Engineer: The target is a DtxR family iron (metal) dependent repressor from Eubacteriales.

Target sequence: MDNNTITPSLENYLKTIYLLHKADSSVRLIDIAERMSVSKPSANRAVAELSEKGFVEHEKFGPIRLTDQGIATAQKLLAKFDTIKRFLMNVLKLSEALAVSEACVLEHTIQDVTLNQMAALI

Starting minibinder sequence: SESFSERMERLIREISRLVQEGRLREAMRLAKRLERELDEDYERQLEEIGDGEESEKARRELEEQYESRKYRIKRLQDLIILRMIRQKEEQQ

Modelled complex:
């Protein structure tokens, strides 16, 4: 597994950090833990790993910031989720609740070639 | 006997049906029940794995699975909340 691959859990953290930044200019560790409904130590470990991989920066006593790589990756992940959800709803005619639930699983495993074919059929 | 994974998928399908039928309070109660069952299942599995250094990888993998499942349930709860807000606004 290469250095730039992150787990489904870390992808969810990255998307959450991105969305928090869109709603507020300052994102702290406790904001992430509360939004994810996880312990602060768990959120801290996730942020440390994202920082090690170059997606965020967390300076001593400072807020958490997304790097350019982090922003680009979060945007790709959110677009991927949206494409999957719309395919499930519009092509497969699933209810929105089921489409959201299924997209949360599929977004972490589906390959780019499959995603592109899904997008073409919307 | 049904595994937790099988039960989770079954409850998600039931929640989806309730939302589609507009039974939003029932859907939310069930989503909250599922979240509690996920938390209890996680605690049970942590107890089974133990605290030793040899088990650290297994604990991390379990935690990551738990967090992914929790995220999925929270997203479903968020959808239900948004539908409740819209339903209330339409009645006013």
């Amino acid at each position: 597994m290469d250095n730039n691959t992150i787990t489904p859990s870390l992808e969810n953290y990255l998307k959450t950090i991105y969305l928090l930044h869109k709603a507020d200019s300052s994102v702290r560790l406790i904001d992430i833990a509360e939004r994810m409904s996880v312990s602060k130590p768990s959120a801290n470990r996730a942020v440390a790993e994202l920082s090690e991989k170059g997606f965020v920066e967390h300076e001593k006593f400072g807020p958490i910031r997304l790097t350019d790589q982090g922003i680009a990756t979060a945007q790709k992940l959110l677009a991927k989720f949206d494409t999957i959800k719309r395919f499930l709803m519009n092509v497969l005619k699933l209810s929105e609740a089921l489409a959201v639930s299924e997209a949360c699983v599929l977004e972490h495993t589906i390959q780019d070639v499959t995603l592109n074919q899904m997008a073409a059929l919307i | 006997s049904e595994s937790f994974s099988e039960r989770m998928e079954r409850l998600i399908r039931e929640i989806s049906r309730l939302v589609q039928e507009g039974r939003l309070r029932e859907a939310m109660r069930l989503a909250k029940r599922l979240e509690r069952e996920l938390d209890e299942d996680y605690e049970r599995q942590l107890e089974e794995i133990g605290d030793g250094e040899e088990s650290e990888k297994a604990r991390r993998e379990l935690e990551e699975q738990y967090e992914s499942r929790k995220y999925r349930i929270k997203r479903l709860q968020d959808l239900i909340i948004l539908r409740m807000i819209r339903q209330k606004e339409e009645q006013q």

Analyst: All structures and outcomes here are computed predictions, judged at the binding interface, rather than measurements.

Engineer: What does Glu67Leu do in the binder's third helix?

Analyst: It is predicted to boost binding greatly, and becomes the baseline. Glutamate hydrogen-bonds to target Ser9 and lies against Tyr13 and Val38; leucine simply packs against Ser9. Elsewhere, binder Glu64 gains a hydrogen bond to Ser9's backbone, Tyr71 one to target Lys15, and Arg72 a salt bridge with target Glu102. Removing a charge from partly nonpolar surroundings may let the helix settle better.

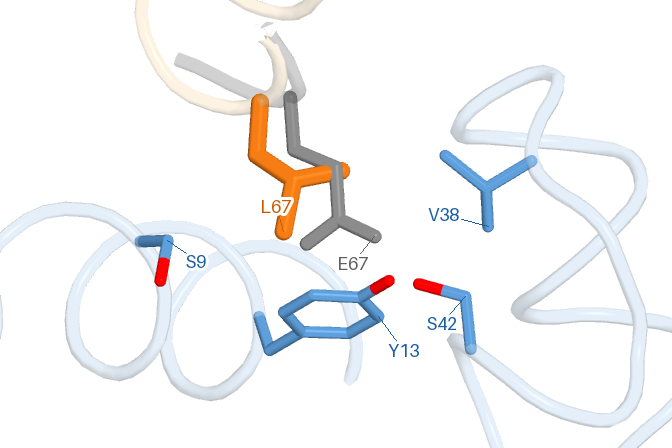
Glu67Leu near target Ser9, Tyr13 and Val38, with the old side chain gray, the new one orange and target residues blue. Only one of the repeated predictions is pictured each time, with dashes for its possible hydrogen bonds; some don't hold up in repeat predictions, and the text doesn't count them.

Engineer: What about Glu64Arg, a turn earlier?

Analyst: That is a much poorer predicted binder. Glu64 hydrogen-bonds to both the backbone and side chain of target Ser9, whereas the arginine variant has no reliable placement. Ser9 lies near the start of a helix, where exposed backbone NH groups probably favor an acceptor such as carboxylate.

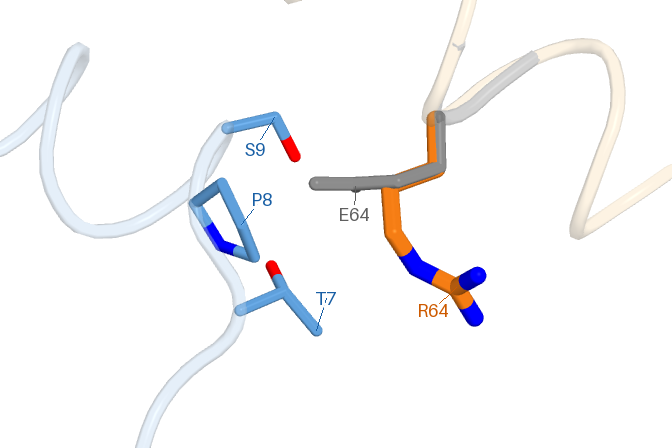
Glu64Arg, overlaid on the baseline pose, beside target Thr7, Pro8 and Ser9.

Engineer: And Arg72His, farther along the helix?

Analyst: It is expected to hurt badly. Arg72 hydrogen-bonds to target Ser101, lies against Cys104 and Val105, and pairs with Glu102. Histidine, shorter and mostly neutral, probably cannot span that network, and the binder's position becomes uncertain.

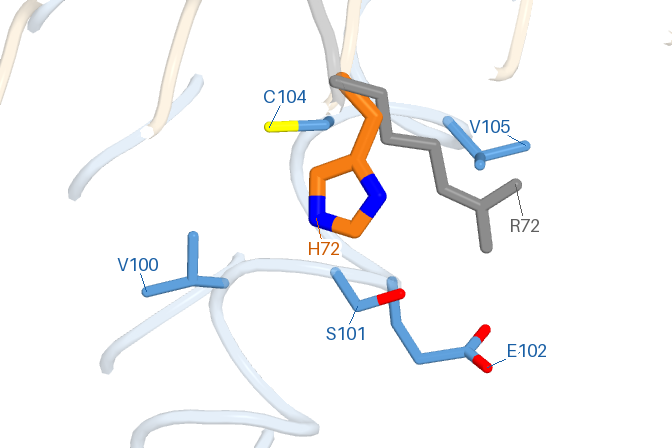
Arg72His with target Ser101, Glu102, Cys104 and Val105.

Engineer: How do Glu63Gly and Leu79Phe fare together?

Analyst: The pair is predicted to be very damaging. In the baseline, Glu63 forms a salt bridge with target Arg45, and Leu79 rests on target Glu96 and Ala97; the variant has no dependable pose. Glycine removes the charge and may loosen the helix, while phenylalanine may crowd its neighbors. Either could be responsible.

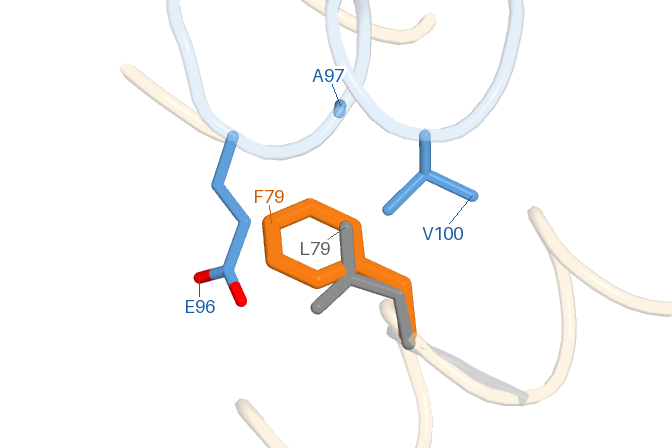
Leu79Phe, overlaid on the baseline pose, near target Glu96, Ala97 and Val100.

Engineer: What happens with Arg72Leu plus Arg75Tyr?

Analyst: Predicted binding falls sharply, with no convincing arrangement of the complex. Leucine cannot make Arg72's polar bonds, and tyrosine puts a bulky ring where Arg75 touches target Cys104. Losing the Arg72 network is a plausible cause, but the two effects cannot be separated.

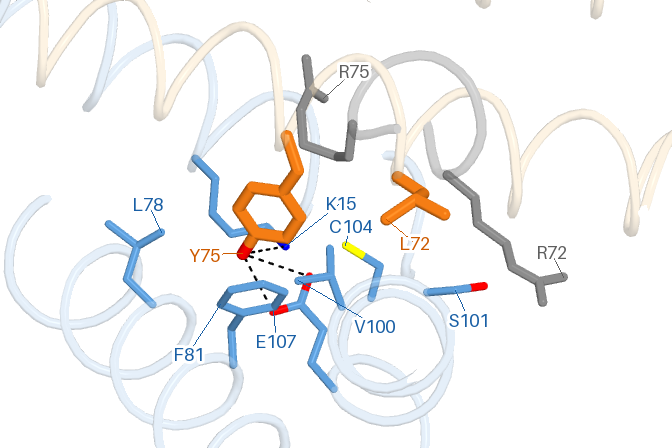
Arg72Leu and Arg75Tyr among target residues including Lys15, Ser101, Cys104 and Glu107.

Engineer: What comes of Leu76Val?

Analyst: It is predicted to diminish binding greatly. Leu76 covers target Ala97 and Ser101, but valine reaches only Ser101, although binder Gln20 gains contact with target Ser95. The shorter side chain likely leaves a gap over Ala97, and its branching near the backbone suits a helix less well.

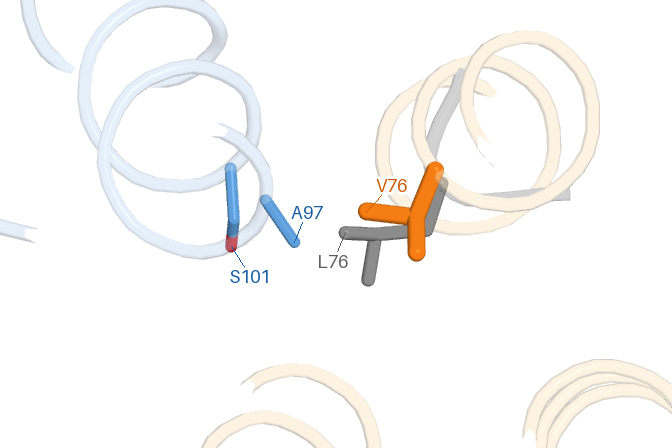
Leu76Val facing target Ala97 and Ser101.

Engineer: And Leu79His?

Analyst: This makes a far poorer predicted binder. Like leucine, histidine contacts target Glu96 and Ala97. However, binder Arg83 loses its salt bridge to Glu96, Leu76 leaves target Ser101, and Tyr71 loses its bond to target Lys15. A flat, polar ring may fit this patch poorly enough to shift the helix.

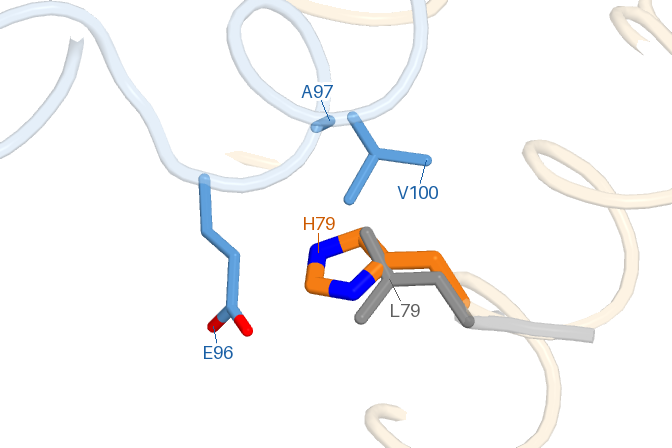
Leu79His beside target Glu96, Ala97 and Val100.

Engineer: How does Arg72Val compare with the baseline?

Analyst: It is expected to hurt considerably. Valine still touches target Ser101, but the hydrogen bonds, the Glu102 salt bridge and the packing against Cys104 and Val105 disappear. A small hydrophobic group apparently replaces little of what arginine provides.

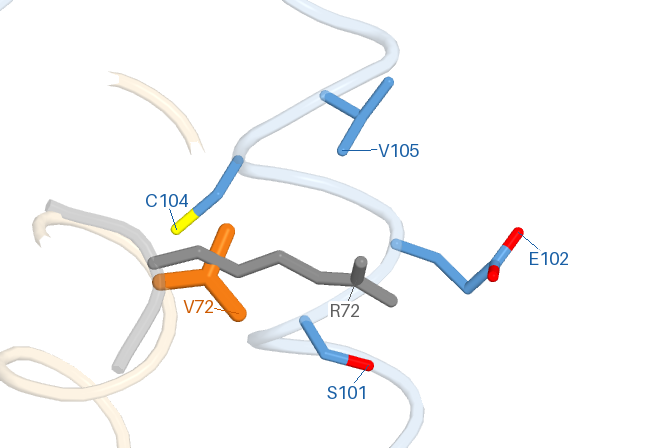
Arg72Val with target Ser101, Glu102, Cys104 and Val105.

Engineer: What is the effect of Glu64Lys?

Analyst: The replacement is predicted to be severely damaging. Lysine cannot accept hydrogen bonds from target Ser9 as glutamate can, and the binder finds no well-defined position. Together with the arginine result, this suggests that positive charge is unsuitable here.

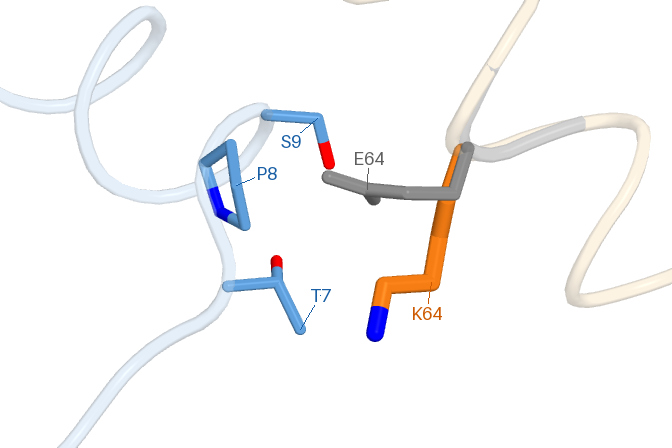
Glu64Lys, overlaid on the baseline pose, next to target Thr7, Pro8 and Ser9.

Engineer: What about Gln20His, in the binder's first helix?

Analyst: It is a poorer predicted binder. Glutamine only grazes target Ser95, and histidine makes no lasting contact. Binder Tyr71 loses its bond to target Lys15 while some packing appears elsewhere, so the contacts offer no clear explanation.

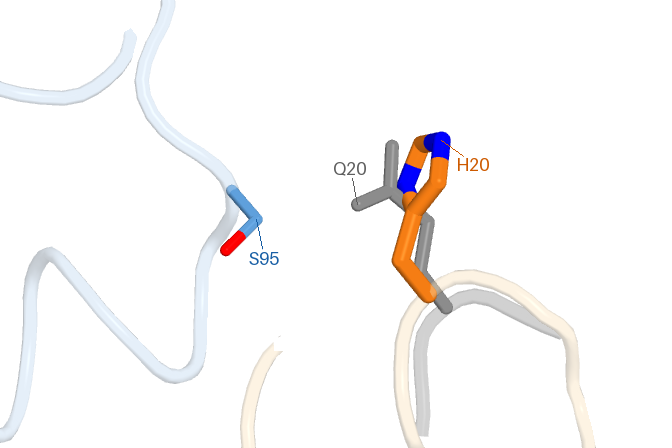
Gln20His near target Ser95.

Engineer: And Arg75Gln, in the third helix?

Analyst: That is predicted to be advantageous, and joins Leu67 in the baseline. Arg75 packs against target Cys104 but sits close to the positively charged target Arg35. Neutral glutamine keeps the packing and presumably relieves the repulsion. Binder Tyr71 also gains packing against target Lys15.

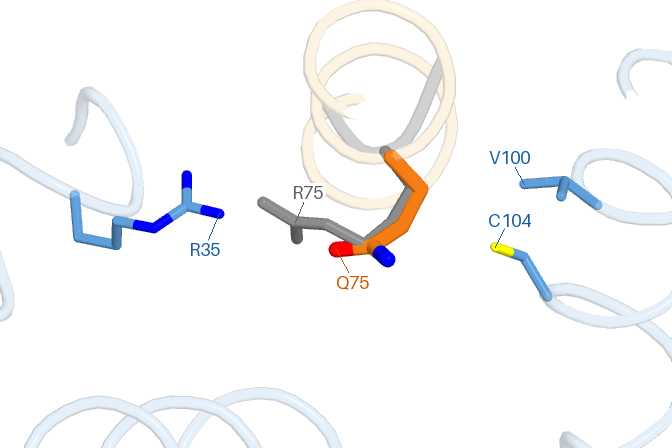
Arg75Gln with target Arg35, Val100 and Cys104.

Engineer: What do Ser68Val and Ile81Thr do together?

Analyst: They give a better predicted binder, and both enter the baseline. Ser68 only brushes target Pro8, Ser9 and Asn12, whereas valine packs against Pro8 and Ser9. Neither residue at binder position 81 steadily touches the target. Binder Lys70 gains contact with target Ser37, while Tyr71 loses its hydrogen bond to target Lys15. Added nonpolar contact at 68 is a plausible explanation, but neither replacement is assessed alone.

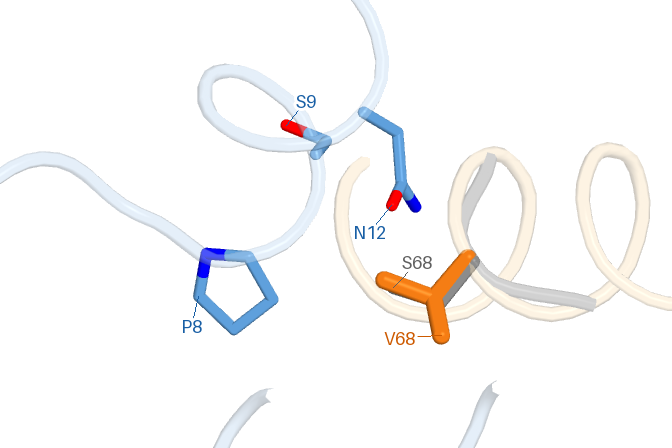
Ser68Val beside target Pro8, Ser9 and Asn12.

Engineer: How does Glu35Tyr fare, in the binder's second helix?

Analyst: It is predicted to diminish binding sharply. Glu35 scarcely reaches target Ser37, yet with tyrosine the complex has no trustworthy pose. So faint a contact does not explain a loss this large.

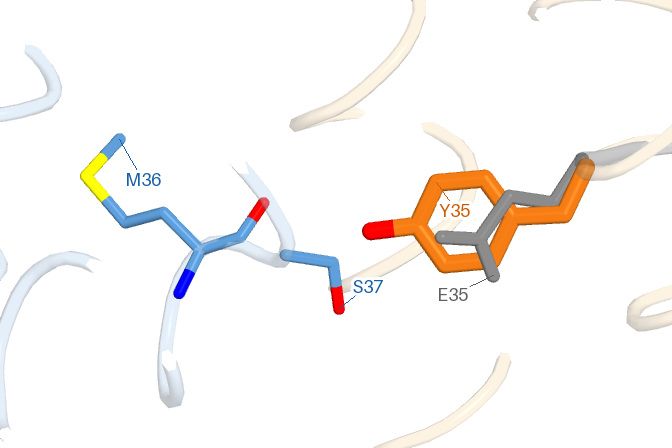
Glu35Tyr, overlaid on the baseline pose, near target Met36 and Ser37.

Engineer: What about Arg83Lys, late in the third helix?

Analyst: It is predicted to be tolerated, with essentially no change, so the baseline keeps arginine. Both residues form a salt bridge with target Glu96, suggesting that either long, positive side chain serves.

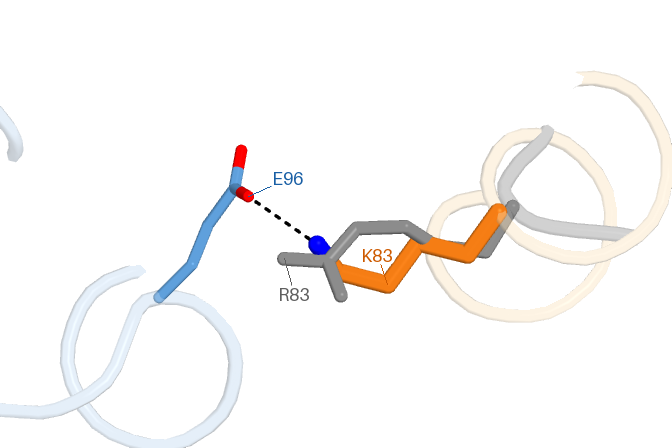
Arg83Lys facing target Glu96.

Engineer: And Glu64Asn?

Analyst: That is expected to hurt. Asparagine keeps a hydrogen bond to target Ser9's side chain but loses glutamate's backbone bond and packing there. Binder Arg72 also loses packing against target Ser101. A shorter, neutral acceptor seems only a partial substitute, though it preserves a pose where the positive residues do not.

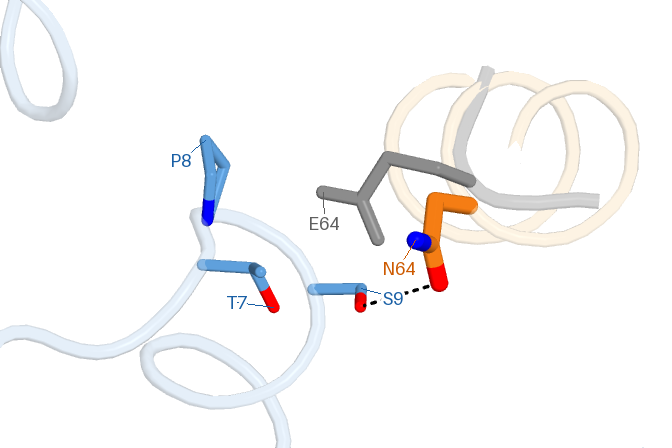
Glu64Asn with target Thr7, Pro8 and Ser9.

Engineer: What does Arg72Val do now that the baseline includes Val68, Gln75 and Thr81?

Analyst: It again yields a poorer predicted binder, by a smaller margin. Of arginine's contacts, only packing against target Ser101 remains. Binder Ile12 gains contact with Ser101 and Gln20 with target Ser95, while Val68 leaves target Ser9. The new packing apparently cannot make up for arginine's network.

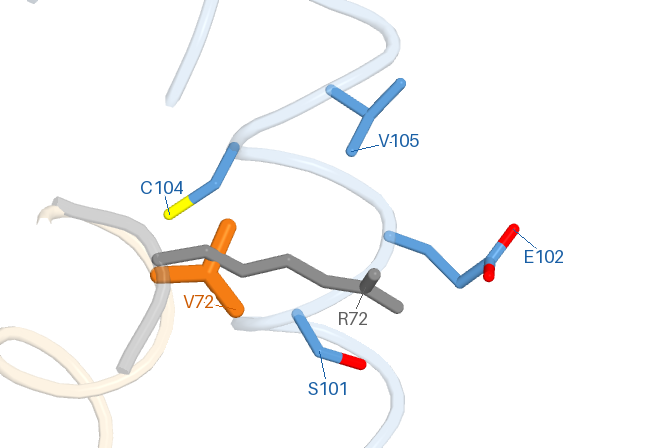
Arg72Val in the updated baseline, near target Ser101, Glu102, Cys104 and Val105.

Engineer: How about Arg13His, in the first helix?

Analyst: Predicted binding stays about level, and the baseline is unchanged. Arginine hardly meets target Leu98, while histidine packs against it, but binder Lys70 loses contact with target Ser37. These small changes may offset each other.

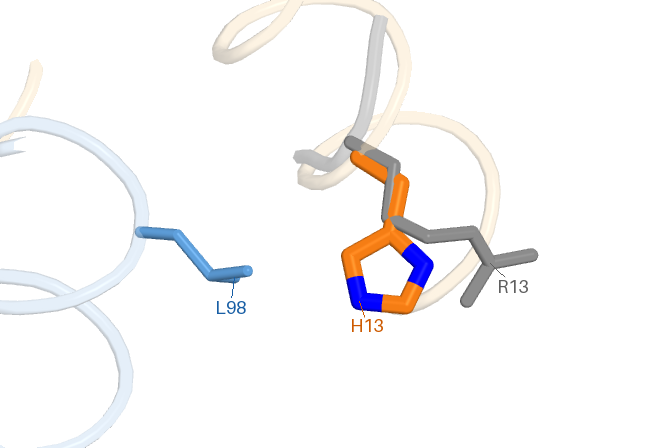
Arg13His next to target Leu98.

Engineer: And Ser16Phe, a turn along?

Analyst: It is predicted to be highly damaging. Ser16 hydrogen-bonds to target Ser95 and nestles against Leu98; with phenylalanine, the binder cannot be placed reliably. The ring lacks serine's hydroxyl and is probably too large for the space.

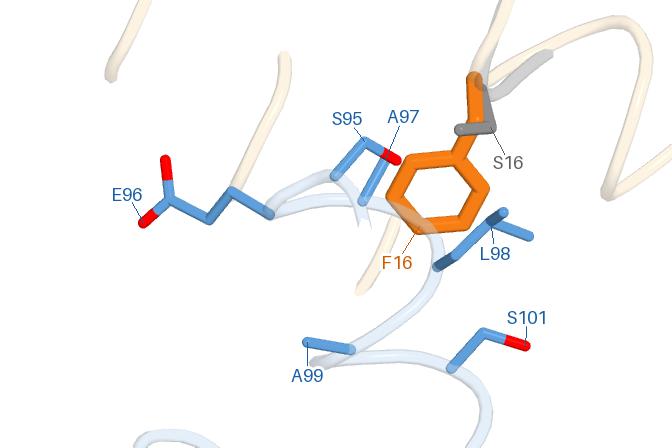
Ser16Phe, overlaid on the baseline pose, by target residues including Ser95, Ala97 and Leu98.

Engineer: Which design comes out best overall?

Analyst: The one carrying Glu67Leu, Ser68Val, Arg75Gln and Ile81Thr. It is a far better predicted binder than the start, with a confidently modelled interface.

Final sequence: SESFSERMERLIREISRLVQEGRLREAMRLAKRLERELDEDYERQLEEIGDGEESEKARRELEEQYLVRKYRIKQLQDLITLRMIRQKEEQQ

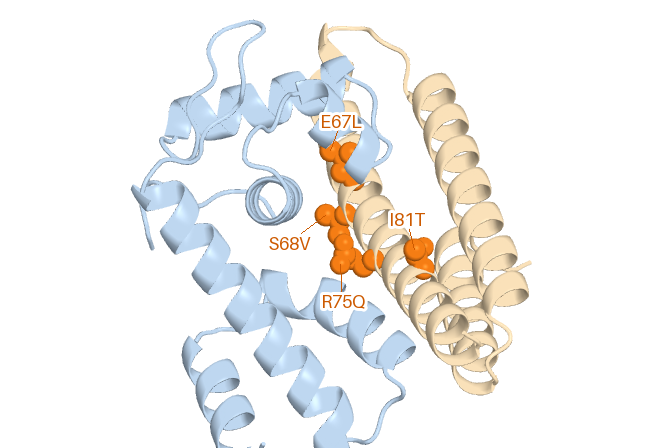
The final complex, with the target pale blue, the binder pale orange and side chains that differ from the start as orange spheres.

Engineer: What does this target want from a binder?

Analyst: The predictions favor an interface carried mainly by the binder's third helix, with polar anchors at Glu64, which accepts hydrogen bonds from target Ser9, and Arg72, which engages target Ser101 and Glu102. Near target Pro8 and Ser9, they favor nonpolar Leu67 and possibly Val68. Leucines at 76 and 79 suit the patch around target Ala97, and neutral glutamine at 75 suits the vicinity of target Arg35. Arginine or lysine at 83 pairs with target Glu96, while Glu63 pairs with target Arg45, though its contribution is not isolated. In the first helix, small, polar Ser16 fits beside target Ser95.

They disfavor positive charge at binder positions 64 and 75, shorter side chains at 64, 72 and 76, histidine at 79 and a bulky ring at 16. Even at the margins, they prefer Gln20 to histidine and Glu35 to tyrosine, for reasons the contacts leave open.